# Reading the interface between a minibinder and ferredoxin

The starting design is an 81-residue minibinder with four helices. It lays its second and third helices against a helix and a neighbouring strand of the target, a ferredoxin or possibly one domain of it.

Target sequence: MNYNRVLLIHFHYTLLMELVPVKYERHIFVCVNEREEGDCCANRGSDDILMALRNHVNSKGLMHRYNVSKSKCLGHCAFGPTIAIYPDGFIFRRVTLDDTKKIIEEFLK

Starting design: GSYSFDNEEVLLAALEAAGLSLSDFSPEQLEHIREAGANQRRQVEDDGDSEEEVIRFVDNGYRYMLNGYAEDPEFRAEFAA

In silico complex, binder last:
Amino acid sequence: MNYNRVLLIHFHYTLLMELVPVKYERHIFVCVNEREEGDCCANRGSDDILMALRNHVNSKGLMHRYNVSKSKCLGHCAFGPTIAIYPDGFIFRRVTLDDTKKIIEEFLK
Amino acid sequence: GSYSFDNEEVLLAALEAAGLSLSDFSPEQLEHIREAGANQRRQVEDDGDSEEEVIRFVDNGYRYMLNGYAEDPEFRAEFAA
């Protein structure tokens, strides 16, 4: 190892895992789990929801404040489409495309 | 090859479908539209989706913005400032 600091100390290898603050004011996770059987109208509707939320954030130049990511099952896939919103700590179930307008107004301005 | 796609090709197709052209927009508006498209492309590529999915999302994003400019005075006014 060729570091400028004296880094022989075993416990100070913060290089193994780093703690960084979350930079987004809000992060939305949209469940796009496609492998759930028998109750997955959610999968087709979830793509539209993902696109609608990303379109808003991108078109308004809000990428530094908000992030919208895909997610696997959020524990509520039987009631899909589902999304989670952090840090608020909410799960929304049975989200329709029209509901994205309400989500945008309340959480992504 | 015909395999490589450029966001500009997708934008031009979306403009034609909307009955619009590049001349309908200011340079600032076009820069904004192109930046949003680049962000959308990066997001979908980072999701690990196929090139077909990347094209689909980028196309959808352009049509979203173009429809906003054409049909929504409030949307259009947000880019005038």
């Amino acid at each position: 190892m060729n570091y400028n600091r004296v880094l022989l100390i075993h416990f100070h290898y913060t290089l193994l895992m780093e703690l960084v603050p979350v930079k987004y004011e809000r992060h939305i996770f949209v469940c796009v789990n496609e492998r759930e059987e028998g109750d997955c109208c959610a999968n087709r509707g979830s793509d539209d929801i993902l696109m609608a939320l990303r379109n808003h954030v991108n078109s308004k130049g809000l990428m530094h404040r908000y992030n919208v990511s895909k997610s696997k099952c959020l524990g509520h896939c039987a009631f899909g489409p589902t999304i989670a919103i952090y840090p608020d700590g909410f799960i929304f179930r049975r989200v329709t495309l029209d509901d994205t307008k309400k989500i945008i107004e309340e959480f992504l301005k | 090859g015909s395999y490589s796609f450029d966001n500009e090709e997708v934008l031009l197709a979306a403009l034609e479908a909307a009955g619009l052209s590049l001349s309908d927009f200011s340079p600032e508006q076009l820069e904004h539209i192109r930046e949003a498209g680049a962000n959308q492309r990066r997001q979908v590529e980072d999701d690990g989706d196929s090139e077909e999915e990347v094209i689909r999302f980028v196309d959808n994003g352009y049509r979203y913005m173009l429809n906003g400019y054409a049909e929504d005075p409030e949307f259009r006014a947000e880019f005038a400032a």

All structures here are models, and every effect on binding is calculated rather than measured.

In the middle of the interface, binder Q40, Q43 and N60 hydrogen-bond to a pair of target asparagines, N55 and N58. Binder F57 rests on target L50 and M51, while binder Y64 and M65 cover target S59. Salt bridges run around the edge: binder D47 to target R54, binder D49 to target K70, binder E78 to target K60, and binder R56 to the target's own D47. All mutations are in the binder, and each variant is compared with the working design, the best one so far.

## 1. Position 40

Changing Q to Y at position 40 is predicted to be damaging. The glutamine hydrogen-bonds to both target N55 and N58, whereas the tyrosine lies against both but bonds only to N55. The added aromatic surface apparently does not make up for an amide that links the two asparagines.

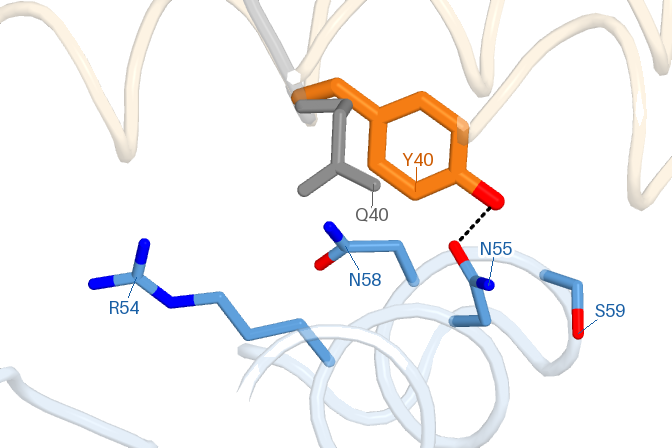
Q to Y at position 40, with the old side chain gray, the new one orange, and target R54, N55, N58 and S59 blue. Each close-up shows one of several predicted models, with close polar atoms joined by dashes; only those that persist from model to model count as bonds in the text.

## 2. Position 56

With R to N at position 56, the modelled interface deteriorates. Short and neutral, asparagine gives up the salt bridge to target D47 and finds no lasting partner. Binder Q43 gains hydrogen bonds to target N67 and the V68 backbone, but these seem insufficient compensation.

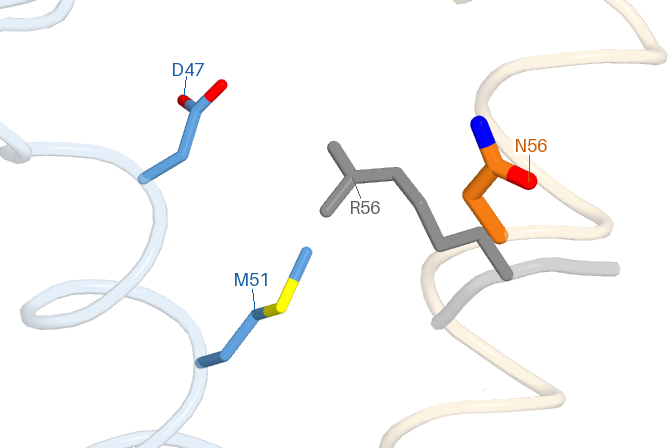
R to N at position 56, beside target D47 and M51.

## 3. Position 36

Mutating A to I at position 36 is expected to reduce affinity. Alanine sits against target N58, and isoleucine extends that contact to S59. Nothing is visibly lost, so the contacts leave this result unexplained.

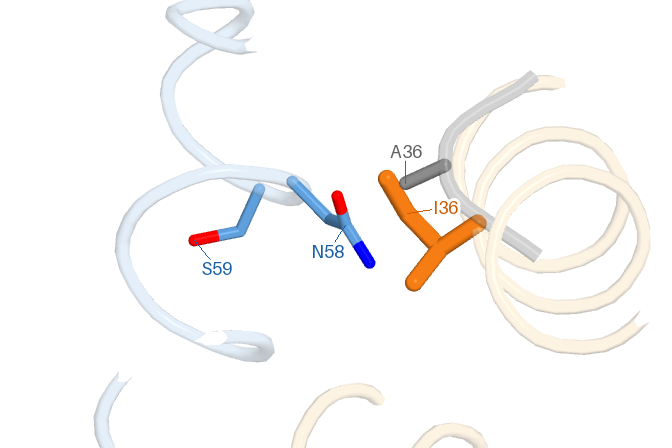
A to I at position 36, with target N58 and S59.

## 4. Positions 10, 60 and 65

The variant combining V to I at position 10, N to S at position 60 and M to V at position 65 is expected to be a weaker binder. Position 10 stays out of contact. Serine keeps the hydrogen bond to target N55 but lets go of M51, and valine only grazes target S59. Binder A36 and N39 gain contacts, yet the shorter side chains may cost more, though their effects cannot be separated.

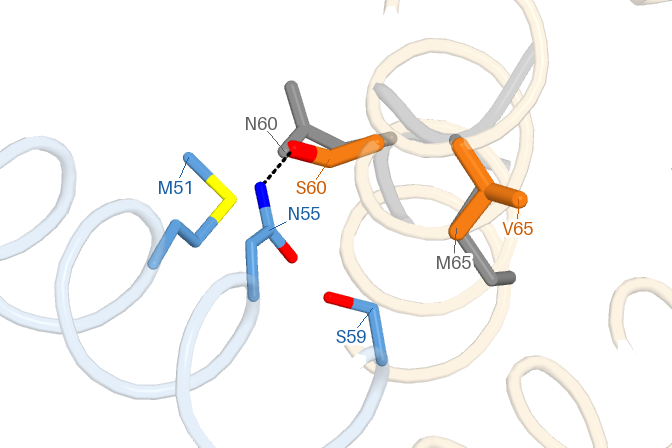
N to S at position 60 and M to V at position 65, with target M51, N55 and S59.

## 5. Positions 56 and 64

Together, R to M at position 56 and Y to E at position 64 are predicted to be severely damaging. The binder can no longer be placed reliably, so only the old contacts can guide us. One mutation removes the charge paired with target D47, the other the ring covering target N55 and S59, and either loss could matter.

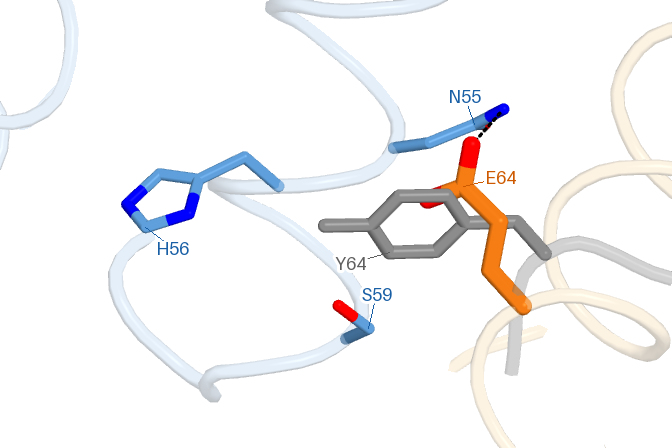
Y to E at position 64, near target N55, H56 and S59.

## 6. Positions 36, 43 and 47

After A to E at position 36, Q to G at position 43 and D to P at position 47, the modelled interface deteriorates sharply, and its geometry becomes uncertain. Between them, the original residues engage target R54, N58 and K70. Glycine and proline are also poor helix formers, so the binder's second helix itself may suffer.

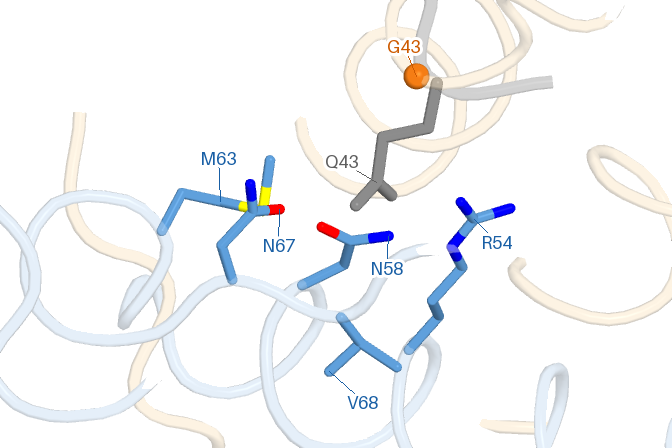
Q to G at position 43, overlaid on the earlier design's pose, with target R54, N58, M63, N67 and V68.

## 7. Position 81

Changing A to Q at position 81 is predicted to be advantageous. This is the binder's last residue, and neither side chain makes a persistent contact with the target, so the interface offers no explanation. Q81 joins the working design.

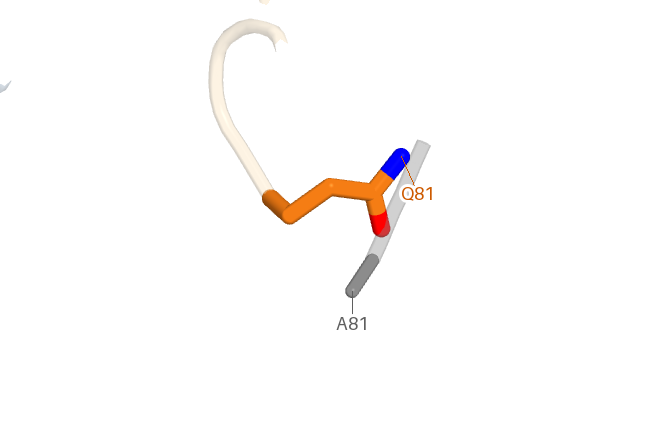
A to Q at position 81, with no target residue near enough to draw.

## 8. Positions 9, 27 and 39

The combination of E to R at position 9, P to D at position 27 and N to Y at position 39 is expected to reduce affinity. Only position 39 meets the target. Tyrosine stays against target M63 but drops the hydrogen bond that asparagine makes to N58 in the working design. Binder Q40 also loses its bond to target N55, and binder A36 leaves target N58, while binder F79 gains contacts. The polar losses may dominate, but no single mutation can be blamed.

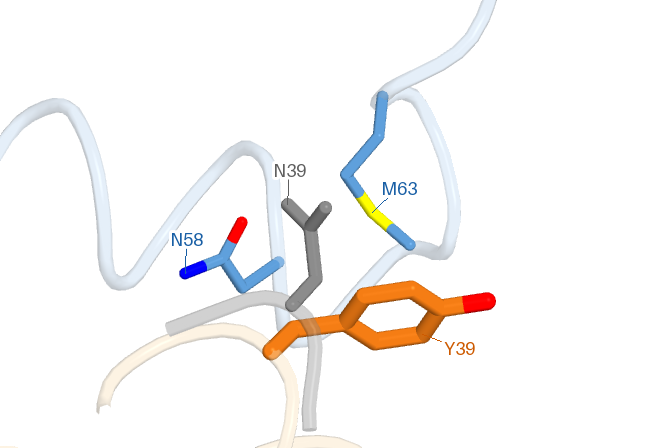
N to Y at position 39, beside target N58 and M63.

## 9. Positions 39 and 64

Pairing N to Y at position 39 with Y to E at position 64 is expected to give a much weaker binder. No dependable arrangement of the complex emerges. Variant 5 shares the glutamate and fares similarly, which suggests, without isolating it, that a carboxylate is a poor substitute for the ring over target N55 and S59.

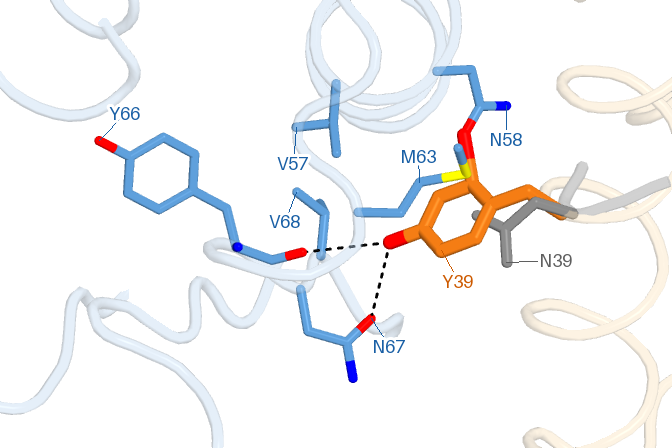
N to Y at position 39, among target residues including N58, M63 and Y66.

## 10. Positions 64, 65 and 75

This variant carries Y to S at position 64, M to Q at position 65 and F to Y at position 75, and is predicted to be highly damaging. The original side chains gather around target S59, with binder F75 only brushing it. Making this cluster more polar plausibly weakens its packing, although the model is too uncertain to show new contacts.

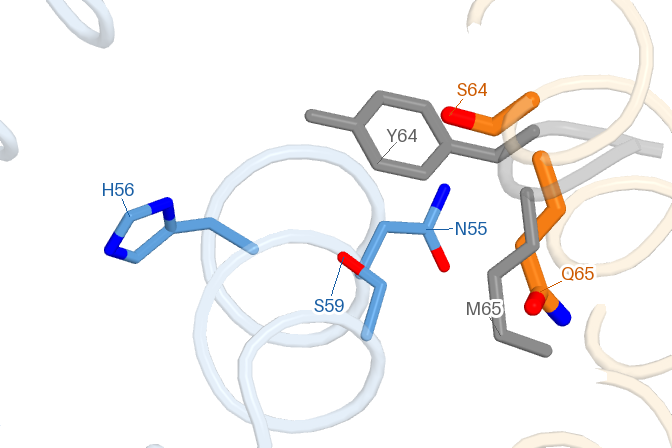
Y to S at position 64 and M to Q at position 65, with target N55, H56 and S59.

## 11. Positions 47 and 65

With D to W at position 47 and M to Y at position 65, the modelled interface deteriorates badly, leaving the binder's placement unresolved. Tryptophan cannot replace the salt bridge to target R54, and a rigid tyrosine may fit against target S59 less easily than a flexible methionine.

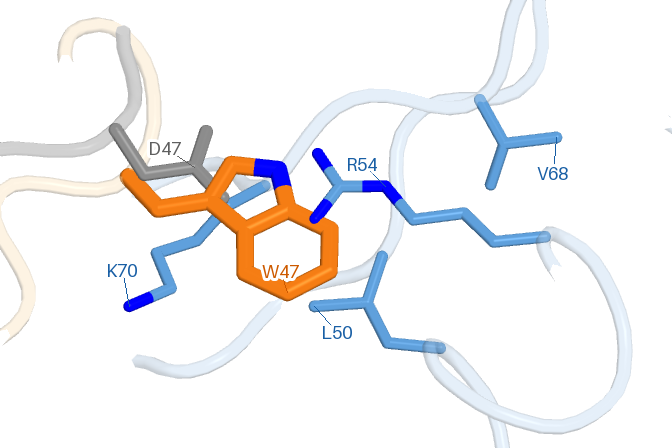
D to W at position 47, superimposed on the earlier design's pose, with target L50, R54, V68 and K70.

## 12. Positions 43, 49 and 65

Introducing Q to Y at position 43, D to Y at position 49 and M to Y at position 65 is expected to reduce affinity greatly. The amide that bonds to target N58 and the charge that pairs with target K70 both disappear. Three new rings could also crowd the interface, but there is no trustworthy model of the complex to confirm this.

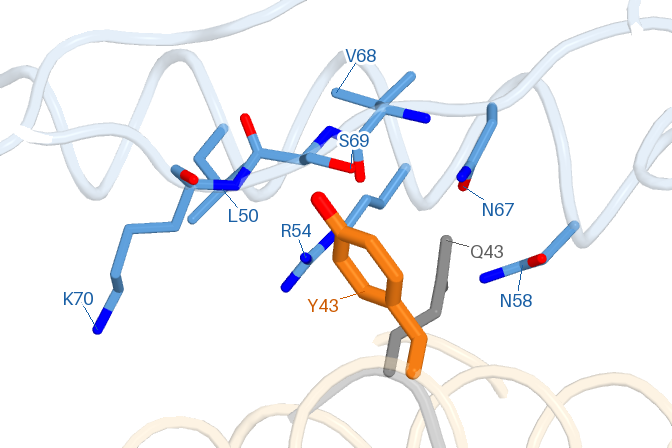
Q to Y at position 43, placed on the earlier design's pose, with target residues including R54, N58, N67 and V68.

## 13. Positions 20, 55 and 57

The set of L to Y at position 20, I to D at position 55 and F to Y at position 57 is predicted to be tolerated, with essentially no change. Positions 20 and 55 do not engage the target. Binder Y57 keeps its ring on target L50 and M51 and adds hydrogen bonds to target D47 and K70. These may be offset by the cost of taking a hydroxyl out of water, by contacts lost at target N58, or by the other mutations. The working design stays as it is.

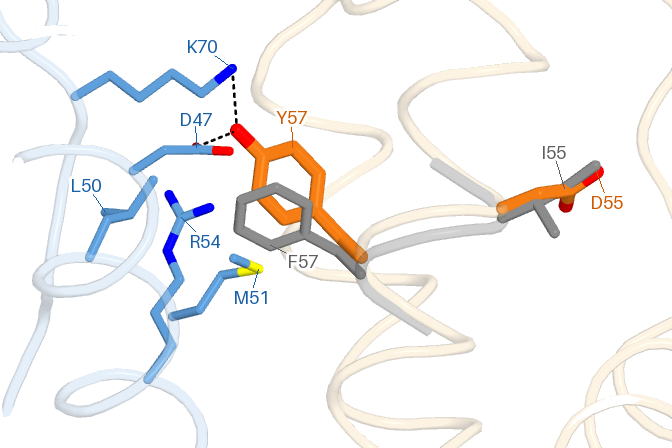
F to Y at position 57 and I to D at position 55, with target D47, L50, M51, R54 and K70.

## 14. Positions 47 and 56

A variant with D to I at position 47 and R to K at position 56 is expected to be a far weaker binder. How it would sit is unclear. Lysine preserves the positive charge facing target D47, whereas isoleucine removes the partner of target R54. That makes isoleucine the likelier cause, though lysine's shorter reach could contribute.

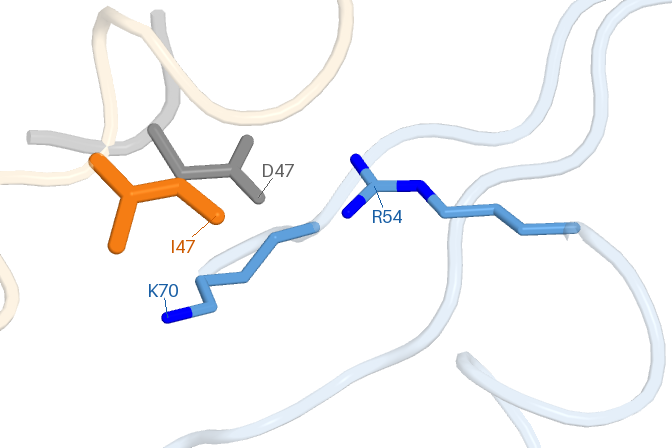
D to I at position 47, overlaid on the earlier design's pose, with target R54 and K70.

## 15. Positions 18, 60 and 61

With A to L at position 18, N to S at position 60 and G to L at position 61, the modelled interface improves. Glycine hardly reaches target N55, but binder L61 lies against both N55 and S59. Serine keeps the hydrogen bond to target N55 and, this time, the contact with M51, while binder L18 stays clear of the target. Filling a gap and replacing a glycine within a helix is an attractive explanation, though it is not tested alone. All three mutations are carried forward.

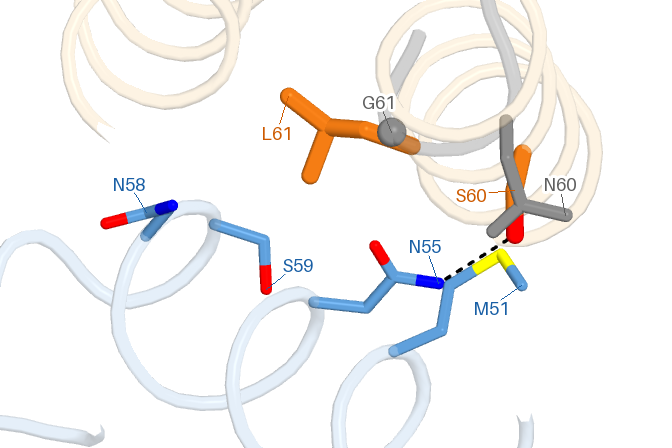
N to S at position 60 and G to L at position 61, with target M51, N55, N58 and S59.

## 16. Positions 44 and 49

Combining V to Q at position 44 with D to R at position 49 is predicted to be strongly damaging. Either residue at position 44 only skims target R54. Arginine finds a salt bridge to target D47, but it puts a positive charge beside target K70, where the aspartate supplied a negative one. Turning attraction into repulsion probably contributes, as may the loss of binder Q40's bond to target N58.

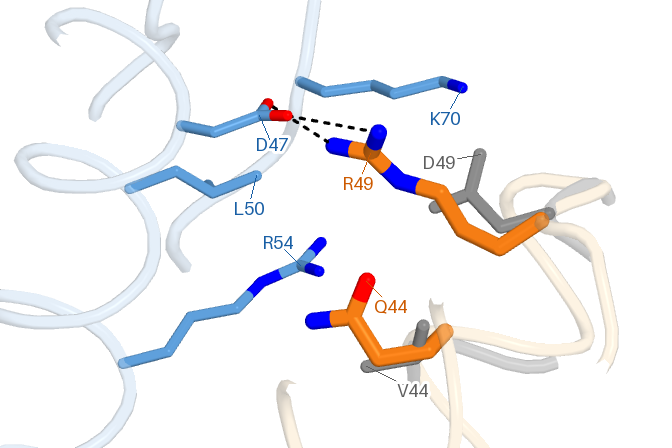
D to R at position 49 and V to Q at position 44, with target D47, L50, R54 and K70.

## 17. Positions 40 and 43

Changing Q to E at position 40 and Q to M at position 43 is expected to reduce affinity substantially. Glutamate, which lacks the amide's hydrogen-bond donor, holds target N58 but loses N55. Methionine rests on target R54 and M63 but forfeits the working design's bonds to target N58, N67 and the V68 backbone. This polar patch seems to need hydrogen-bond partners as well as side chains of suitable size.

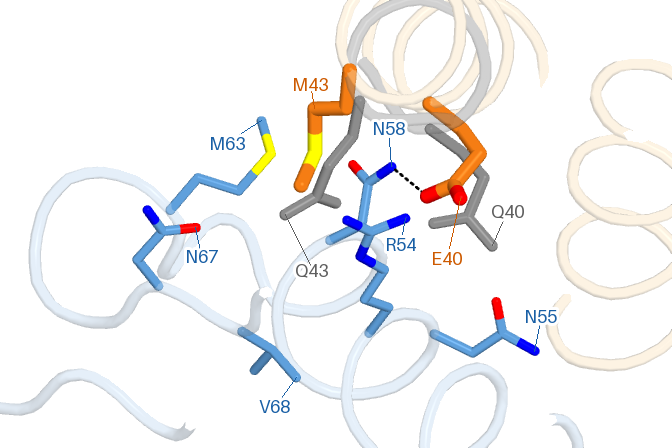
Q to M at position 43 and Q to E at position 40, with target R54, N55, N58, M63, N67 and V68.

## 18. Positions 56 and 79

After R to F at position 56 and F to L at position 79, the modelled interface deteriorates. In the working design, the arginine pairs with both target D47 and D48, and phenylalanine trades this for nonpolar contact with target M51. Leucine keeps target K60 and adds L62, while binder H32 and Q43 lose bonds to the target backbone. As in variant 2, the missing positive charge is a plausible cause.

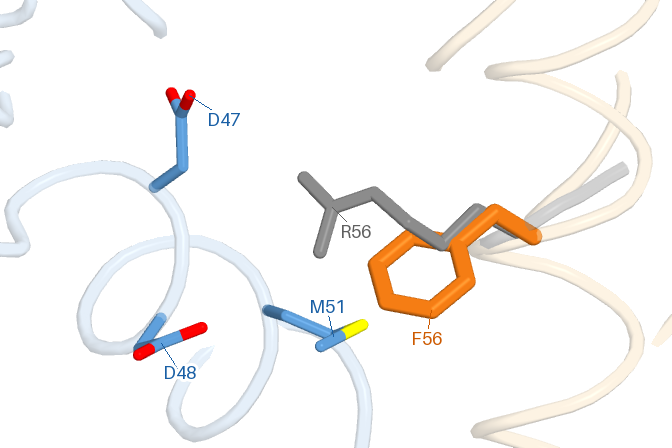
R to F at position 56, beside target D47, D48 and M51.

## 19. Positions 39 and 69

Pairing N to Y at position 39 with Y to F at position 69 is expected to enhance affinity, and both enter the working design. The asparagine here touches only target M63, whereas tyrosine spans M63 and N58. Position 69 has no regular target partner in either form. Broader packing may help, but Y39 also appears in variants 8 and 9, so any benefit may depend on its companions or come from F69.

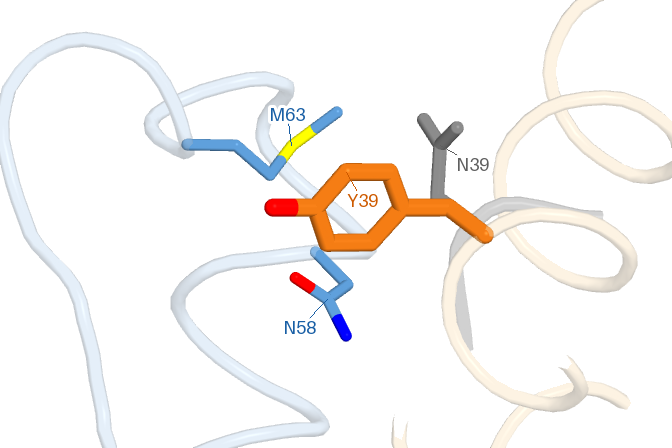
N to Y at position 39, with target N58 and M63.

## The resulting design

The best design overall is variant 19: GSYSFDNEEVLLAALEALGLSLSDFSPEQLEHIREAGAYQRRQVEDDGDSEEEVIRFVDSLYRYMLNGFAEDPEFRAEFAQ

It differs from the start by L18, Y39, S60, L61, F69 and Q81. Its interface is modelled with confidence, and it is expected to be a much stronger binder than the starting design.

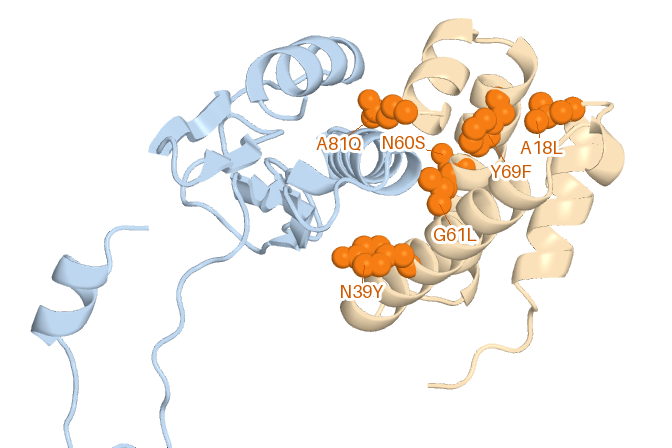
The final complex, with the target pale blue, the binder pale orange and the side chains that differ from the start as orange spheres.

## What this target wants from a binder

The predictions favor a polar centre, with glutamines at binder positions 40 and 43 bonding to the target's N55 and N58 pair, and a small hydrogen-bonding residue at position 60. Around it they favor complementary charges: acids at binder positions 47 and 49 for target R54 and K70, and arginine at position 56 for the acidic patch of target D47 and D48. Binder H32 and E78 also engage the target, but are never varied.

For packing, the models favor an aromatic ring at binder position 57 over target L50 and M51, and substantial, largely nonpolar side chains at positions 61, 64 and 65 around target S59. Tyrosine at position 39 fits against target N58 and M63 in the final context. Many of these preferences are inferred from grouped mutations.

The predictions argue against removing or reversing the paired charges, replacing the central glutamines, or making positions 64 and 65 smaller or more polar. Extra contact alone is a poor guide, as positions 36 and 40 show. Added bulk looks most promising where it fills unused space and leaves the central hydrogen bonds and charge pairing in place.